Interviewer: What is the target, and what are the starting sequences?

Designer: It is a probable molybdenum cofactor guanylyltransferase from Bacilli, perhaps only one domain of it. The binder is a nanobody, and both chains are numbered sequentially as shown.

Target: MGNIAGLLLAGGQSRRFGSPKAFLRMDEKYFYQYSVDSLREITVSIVMITNTELKALFDEEADDLAIITDNEYFKGAGPLAGMYTGMEYLSADWYITAPIDVPFINTAIFHTLLSYEKENIDAVVPVVSGEIQPLISIYHHSVKEVILEQLQKEILSVHRLLENLNVRYIPMKEEKCFYNINLREDYYKWIAGPKNENN
Starting nanobody: QVQLVESGGGLVQAGGSLRLSCTASGYTVSNKNMAWYRQAPGKERELVAAIFGNGRTKYADSVKGRFTISRDNTKNTVSLQMDSLKPEDTAVYYCNARSVDPETGLFSEFWGQGTQVTVSS

Interviewer: Where does the nanobody sit?

Designer: On a patch built from the target's helix residues 158-164, strand residues Val127, Val167 and Tyr169, and loops around 118-122, 129-134 and 165-166. It mixes greasy, polar and charged groups. At the start, the nanobody's CDR1 and CDR2 lie mostly over Glu163 to Asn166, and its CDR3 over Val127 to Ile132, His159 and Tyr169. Each change in binding discussed here is a prediction, not a measurement, and the structures are computed too.

Interviewer: What does Phe52Ile + Phe107Tyr do to binding?

Designer: It is predicted to weaken binding, so the starting design stays the current lead. Phe52, in CDR2, packs on the target's Asn164, Leu165 and Asn166. Phe107, in CDR3, packs on Val127, Ile132 and Tyr169, and its backbone bonds with that of Gly130. The model places neither replacement reliably. Losing one aromatic ring and adding a polar hydroxyl to the other may both hurt, but the pair can't be separated.

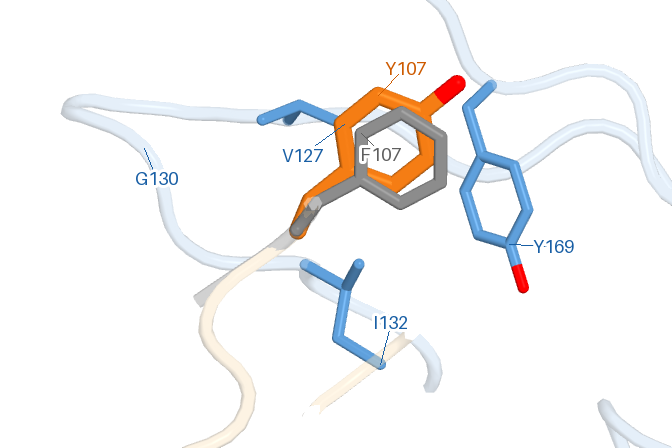
Phe107Tyr in CDR3, with the old side chain in gray, the new one in orange and target residues Val127, Gly130, Ile132 and Tyr169 in blue. These views use one predicted model apiece and draw its polar contacts as dashes; the description keeps to bonds found in a majority of the models.

Interviewer: Evaluate Gly105Tyr: better binder, worse binder, or equivalent?

Designer: A better binder, by prediction, and it becomes the current lead. Gly105, in CDR3, offers only backbone hydrogen bonds, to the target's Ile132 and Tyr187. Tyr105 keeps the one with Ile132 and adds a ring that packs on Ile132 and Pro134. Nearby, Pro102 now packs on His159, while Val100 lets go of it. The likely gain is aromatic surface against greasy neighbors.

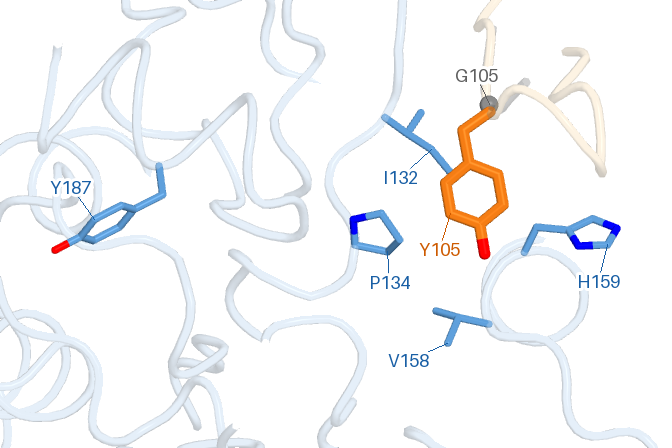
Gly105Tyr in CDR3, near target residues Ile132, Pro134, Val158, His159 and Tyr187.

Interviewer: Should I prioritize Pro102Val when choosing which binders to make?

Designer: No, deprioritize it; predicted binding falls a long way, and the lead stays. Pro102 rests on the target's His159 from CDR3, and valine gets no dependable placement. Both side chains are nonpolar, so lost greasiness is an unlikely cause. The contacts don't say more.

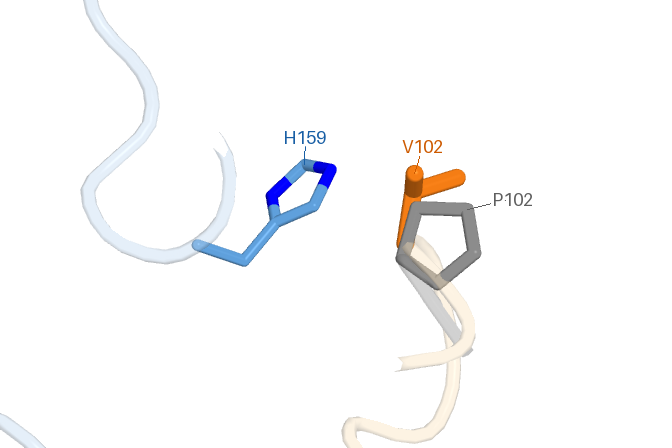
Pro102Val in CDR3, beside target residue His159.

Interviewer: How does the Asn54His design compare with the current lead in its affinity for the target?

Designer: It is expected to fall far short, so the lead is unchanged. Asn54, in CDR2, packs on the target's Asn164 and makes a hydrogen bond to it through its own backbone. The model can't settle His54 in that spot. Histidine's larger ring may be too big for it.

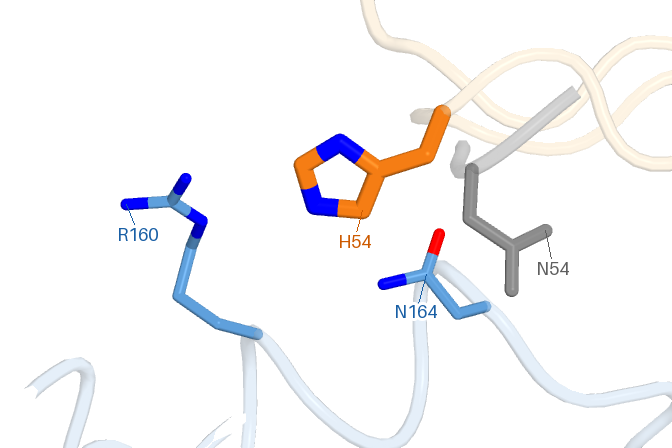
Asn54His in CDR2, near target residues Arg160 and Asn164.

Interviewer: What's the binding outcome of Asn33His + Arg98Gln?

Designer: A large predicted reduction; the lead holds. In CDR1, the Asn33 side chain bonds to the backbone of Leu162 and Leu165, and the residue also contacts Glu163. In CDR3, the Arg98 side chain bonds to the backbone of Val167 and packs on Tyr169. Neither new residue has a trustworthy position. Glutamine is shorter than arginine and uncharged, which may cost contact, but the two swaps came together.

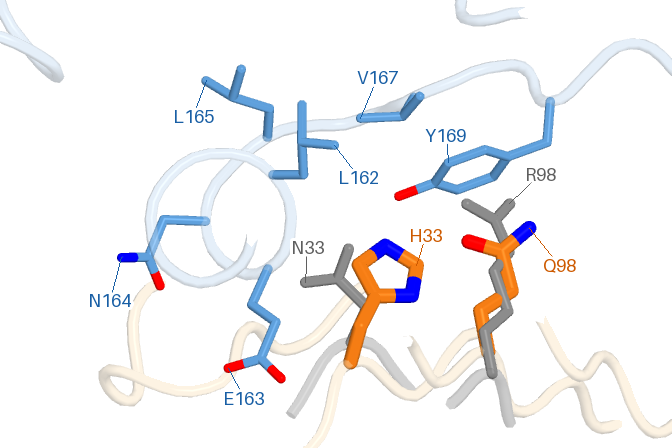
Asn33His and Arg98Gln, near target residues Leu162, Glu163, Asn164, Leu165, Val167 and Tyr169.

Interviewer: What does Tyr105Gly + Phe107Tyr do to binding?

Designer: It is predicted to weaken binding severely, and the lead stays put. This design removes the Tyr105 ring from the target's Ile132 and Pro134 and puts a hydroxyl on the Phe107 ring, which faces Val127, Ile132 and Tyr169. Neither new residue is placed with confidence. Lost greasy contact fits the result, though the share owed to each swap is unknown.

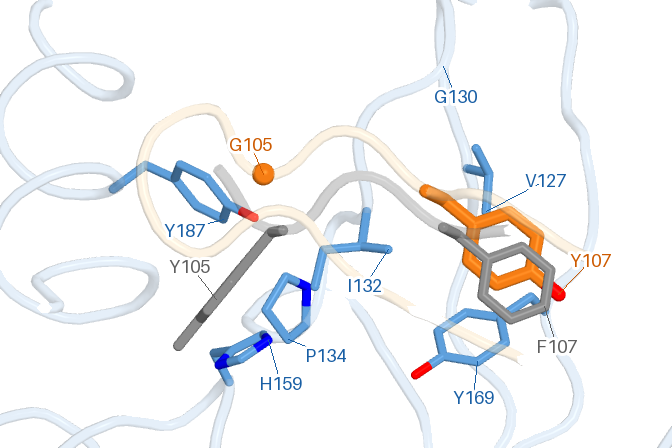
Tyr105Gly and Phe107Tyr in CDR3, near target residues Val127, Gly130, Ile132, Pro134, His159, Tyr169 and Tyr187.

Interviewer: Evaluate Arg98Asn: better binder, worse binder, or equivalent?

Designer: A worse binder, by prediction, so the lead remains. Here position 98 changes alone. Arg98 bonds to the backbone of the target's Val167 and packs on Tyr169; Asn98 keeps only a slight touch on Tyr169. Asparagine is probably too short to do arginine's job.

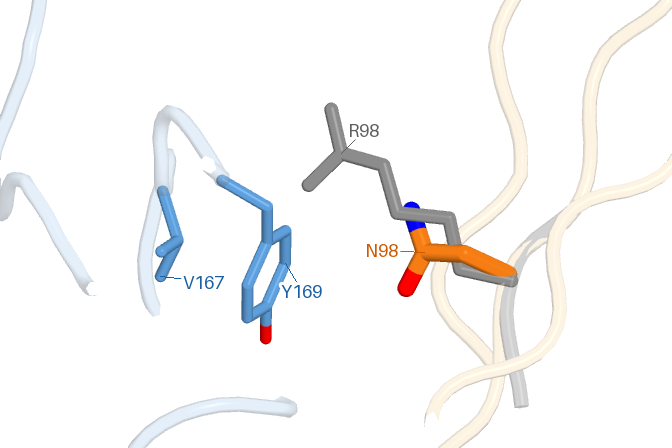
Arg98Asn in CDR3, near target residues Val167 and Tyr169.

Interviewer: Should I prioritize Gly53Tyr + Val100Ile when choosing which binders to make?

Designer: Yes, prioritize it; predicted binding rises, and this is the new current lead. In CDR2, Gly53 has just a backbone bond with the target's Glu163, whereas Tyr53 packs on Arg160, Glu163 and Asn164. In CDR3, Val100 packs on Ile132, and Ile100 also reaches His159 and Leu162. Asn33 loses its hydrogen bonds, while the nanobody's Glu44 gains a salt bridge with Lys118. More side-chain surface plausibly helps, but the two swaps share the credit.

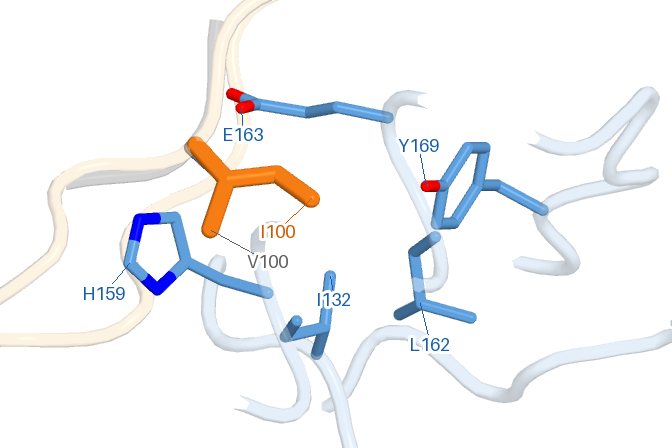
Val100Ile in CDR3, near target residues Ile132, His159, Leu162, Glu163 and Tyr169.

Interviewer: How does the Lys58Arg design compare with the current lead in its affinity for the target?

Designer: It is predicted to match it closely, so it isn't carried forward. Lys58, in CDR2, forms a salt bridge with the target's Asp122 and a hydrogen bond to Asn120. Arg58 does both as well. Each carries the positive charge that suits Asp122, which probably explains the tie.

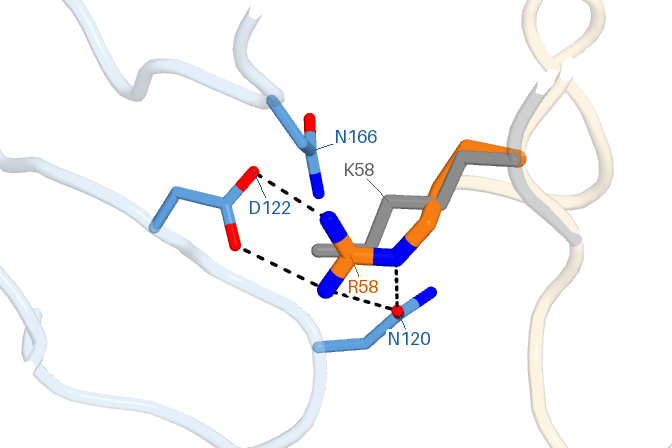
Lys58Arg in CDR2, near target residues Asn120, Asp122 and Asn166.

Interviewer: What's the binding outcome of Phe52Ser?

Designer: A predicted reduction; the lead stays. Phe52 packs on the target's Asn164 and Leu165. Ser52 bonds to Asn164 and still packs there, but loses Leu165. One hydrogen bond seemingly doesn't repay the lost aromatic surface.

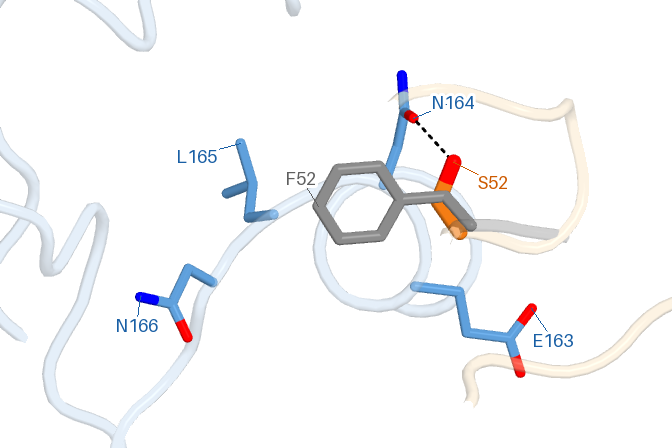
Phe52Ser in CDR2, near target residues Glu163, Asn164, Leu165 and Asn166.

Interviewer: What does Arg56Phe + Leu106His do to binding?

Designer: It is predicted to weaken binding, leaving the lead as it was. In CDR2, Arg56 hydrogen-bonds to the target's Asn164, while Phe56 only grazes Glu149. In CDR3, Leu106 packs on Gly130 and Glu131; His106 keeps Gly130, adding a bond to its backbone, but loses Glu131. Phenylalanine can't replace arginine's hydrogen bonds, a possible cause, though the swaps aren't separated.

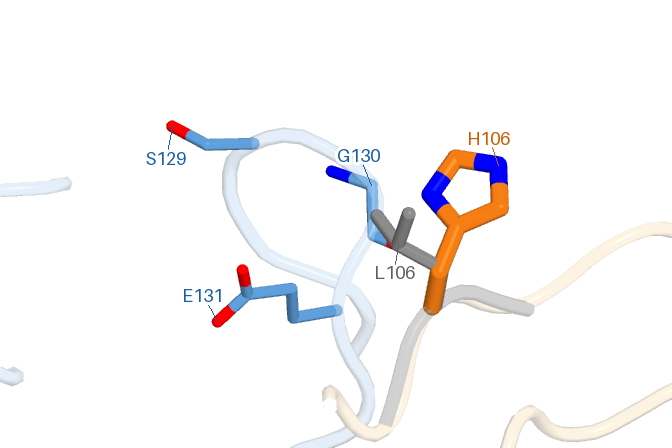
Leu106His in CDR3, near target residues Ser129, Gly130 and Glu131.

Interviewer: Evaluate Ile100Val + Phe107Tyr: better binder, worse binder, or equivalent?

Designer: A far worse binder, by prediction, and the lead stands. Yet Tyr107 keeps all of Phe107's listed contacts with the target. Val100 gives up Leu162 but touches Tyr169 and gains a backbone bond to His159. These contacts don't explain so large a drop, and neither swap can be singled out.

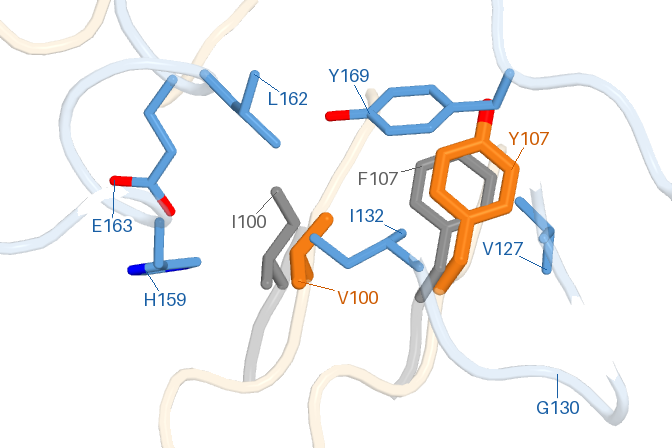
Ile100Val and Phe107Tyr in CDR3, near target residues Val127, Gly130, Ile132, His159, Leu162, Glu163 and Tyr169.

Interviewer: Should I prioritize Asn33Pro when choosing which binders to make?

Designer: Yes, prioritize it; binding is predicted to rise, and it becomes the current lead. By this stage Asn33 makes only faint contact with the target's Leu162, Glu163 and Leu165. Pro33 packs on Glu163. In CDR2, Tyr53 and Asn54 also regain backbone bonds to Glu163 and Asn164, though Arg56 loses its bond to Asn164. A compact, nonpolar residue appears to suit this spot.

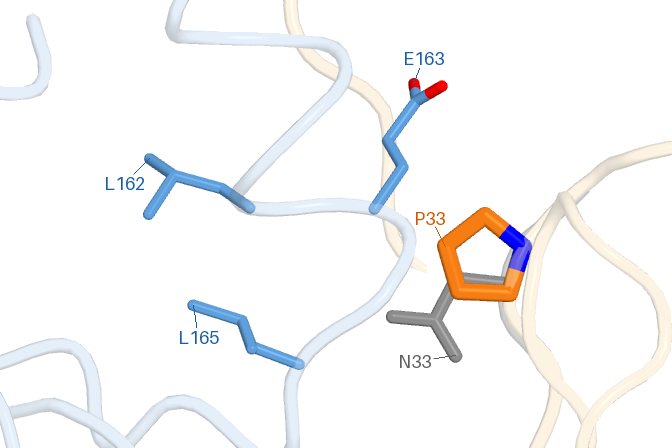
Asn33Pro in CDR1, near target residues Leu162, Glu163 and Leu165.

Interviewer: How does the Pro33Arg + Tyr59Trp design compare with the current lead in its affinity for the target?

Designer: It is predicted to fall far short, and the lead is kept. Arg33 has the opposite charge to the target's Glu163, yet touches it only lightly, where Pro33 packs. In CDR2, Tyr59 and Trp59 alike just brush Asn120. Arginine's bulk may be the trouble at 33, but Trp59 could contribute.

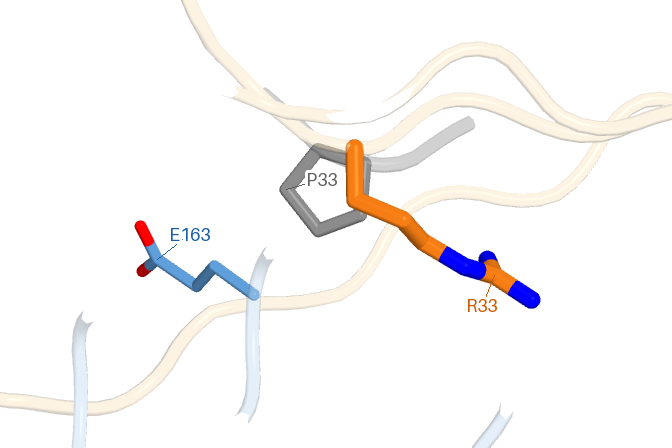
Pro33Arg in CDR1, beside target residue Glu163.

Interviewer: What's the binding outcome of Lys58Arg + Leu106Arg?

Designer: A predicted improvement, and the new current lead. Arg58 keeps the salt bridge with the target's Asp122 and adds a hydrogen bond to Asn120. Leu106 packs on Gly130 and Glu131; Arg106 stays on Gly130 and bonds to the backbone of Ser129. Lys58Arg alone made no difference in an earlier lead, so Arg106's added polar contact may matter more, but that isn't settled.

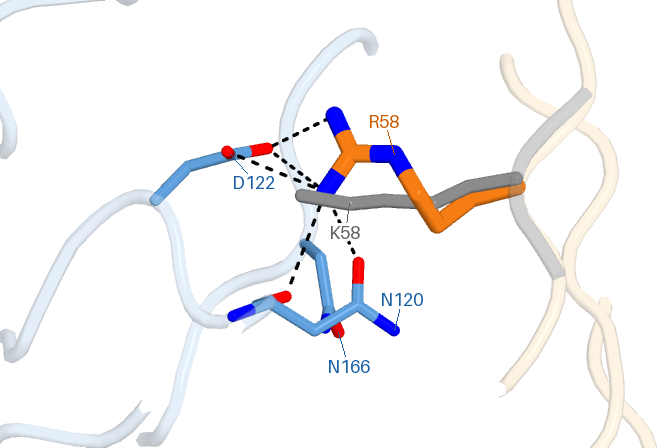
Lys58Arg in CDR2, near target residues Asn120, Asp122 and Asn166.

Interviewer: What does Tyr53Trp do to binding?

Designer: Nothing notable; predicted binding holds steady, and the lead keeps Tyr53. That residue packs on the target's Arg160 and Glu163. Trp53 does too, and adds Ile155 and Asn164, but it also leaves the nanobody's Lys32 close to Arg160, a like charge. That may offset the extra contact.

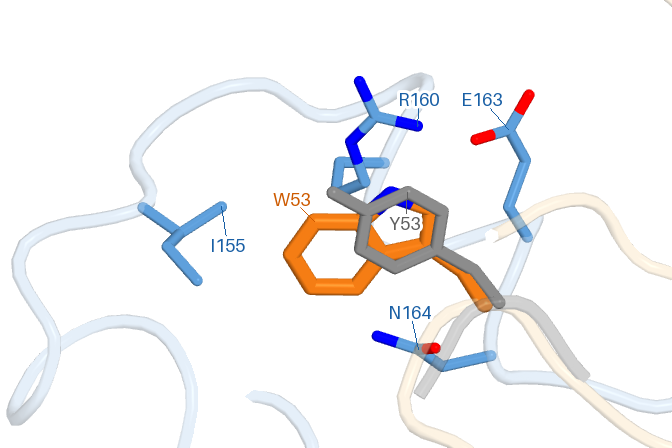
Tyr53Trp in CDR2, near target residues Ile155, Arg160, Glu163 and Asn164.

Interviewer: Which design ends up best?

Designer: The one carrying Asn33Pro, Gly53Tyr, Lys58Arg, Val100Ile, Gly105Tyr and Leu106Arg. It is predicted to bind far better than the start; whether it truly binds is unknown.

Final nanobody: QVQLVESGGGLVQAGGSLRLSCTASGYTVSNKPMAWYRQAPGKERELVAAIFYNGRTRYADSVKGRFTISRDNTKNTVSLQMDSLKPEDTAVYYCNARSIDPETYRFSEFWGQGTQVTVSS

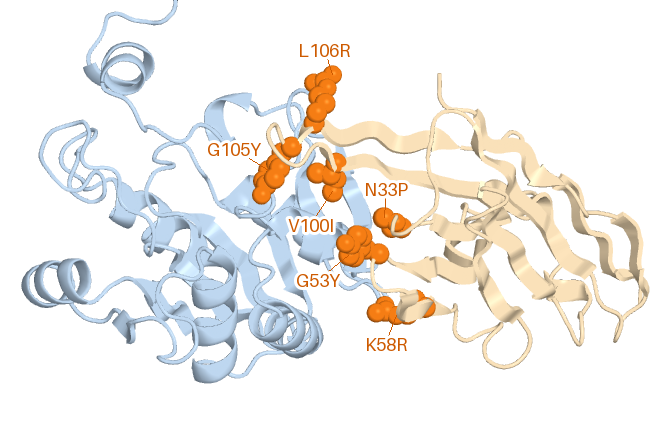
The whole final complex, target in pale blue and nanobody in pale orange, with the side chains that differ from the start as orange spheres.

Interviewer: So what does this target want from a binder?

Designer: The predictions favor aromatic side chains at three nanobody positions. Phe52 covers the target's Asn164 to Asn166, and serine there is worse. Tyr53 lies over Arg160 and Glu163, where tryptophan does equally well. Tyr105 packs on Ile132 and Pro134.

They also favor a long, basic Arg98 for Val167 and Tyr169, and either lysine or arginine at 58 for Asp122. Keep Asn54 against Asn164 and Pro102 against His159; the one replacement tried at each costs a great deal.

Compact Pro33 suits Glu163 better than asparagine. Histidine and arginine appear only in losing pairs, so their own effects are less certain. Ile100 and Arg106 look useful, but each arrived with a partner.

Keep Phe107 too: tyrosine there features in three losing designs, though never alone. Finally, be wary of more negative charge near the target's Glu119, where the nanobody's Asp61 already sits close.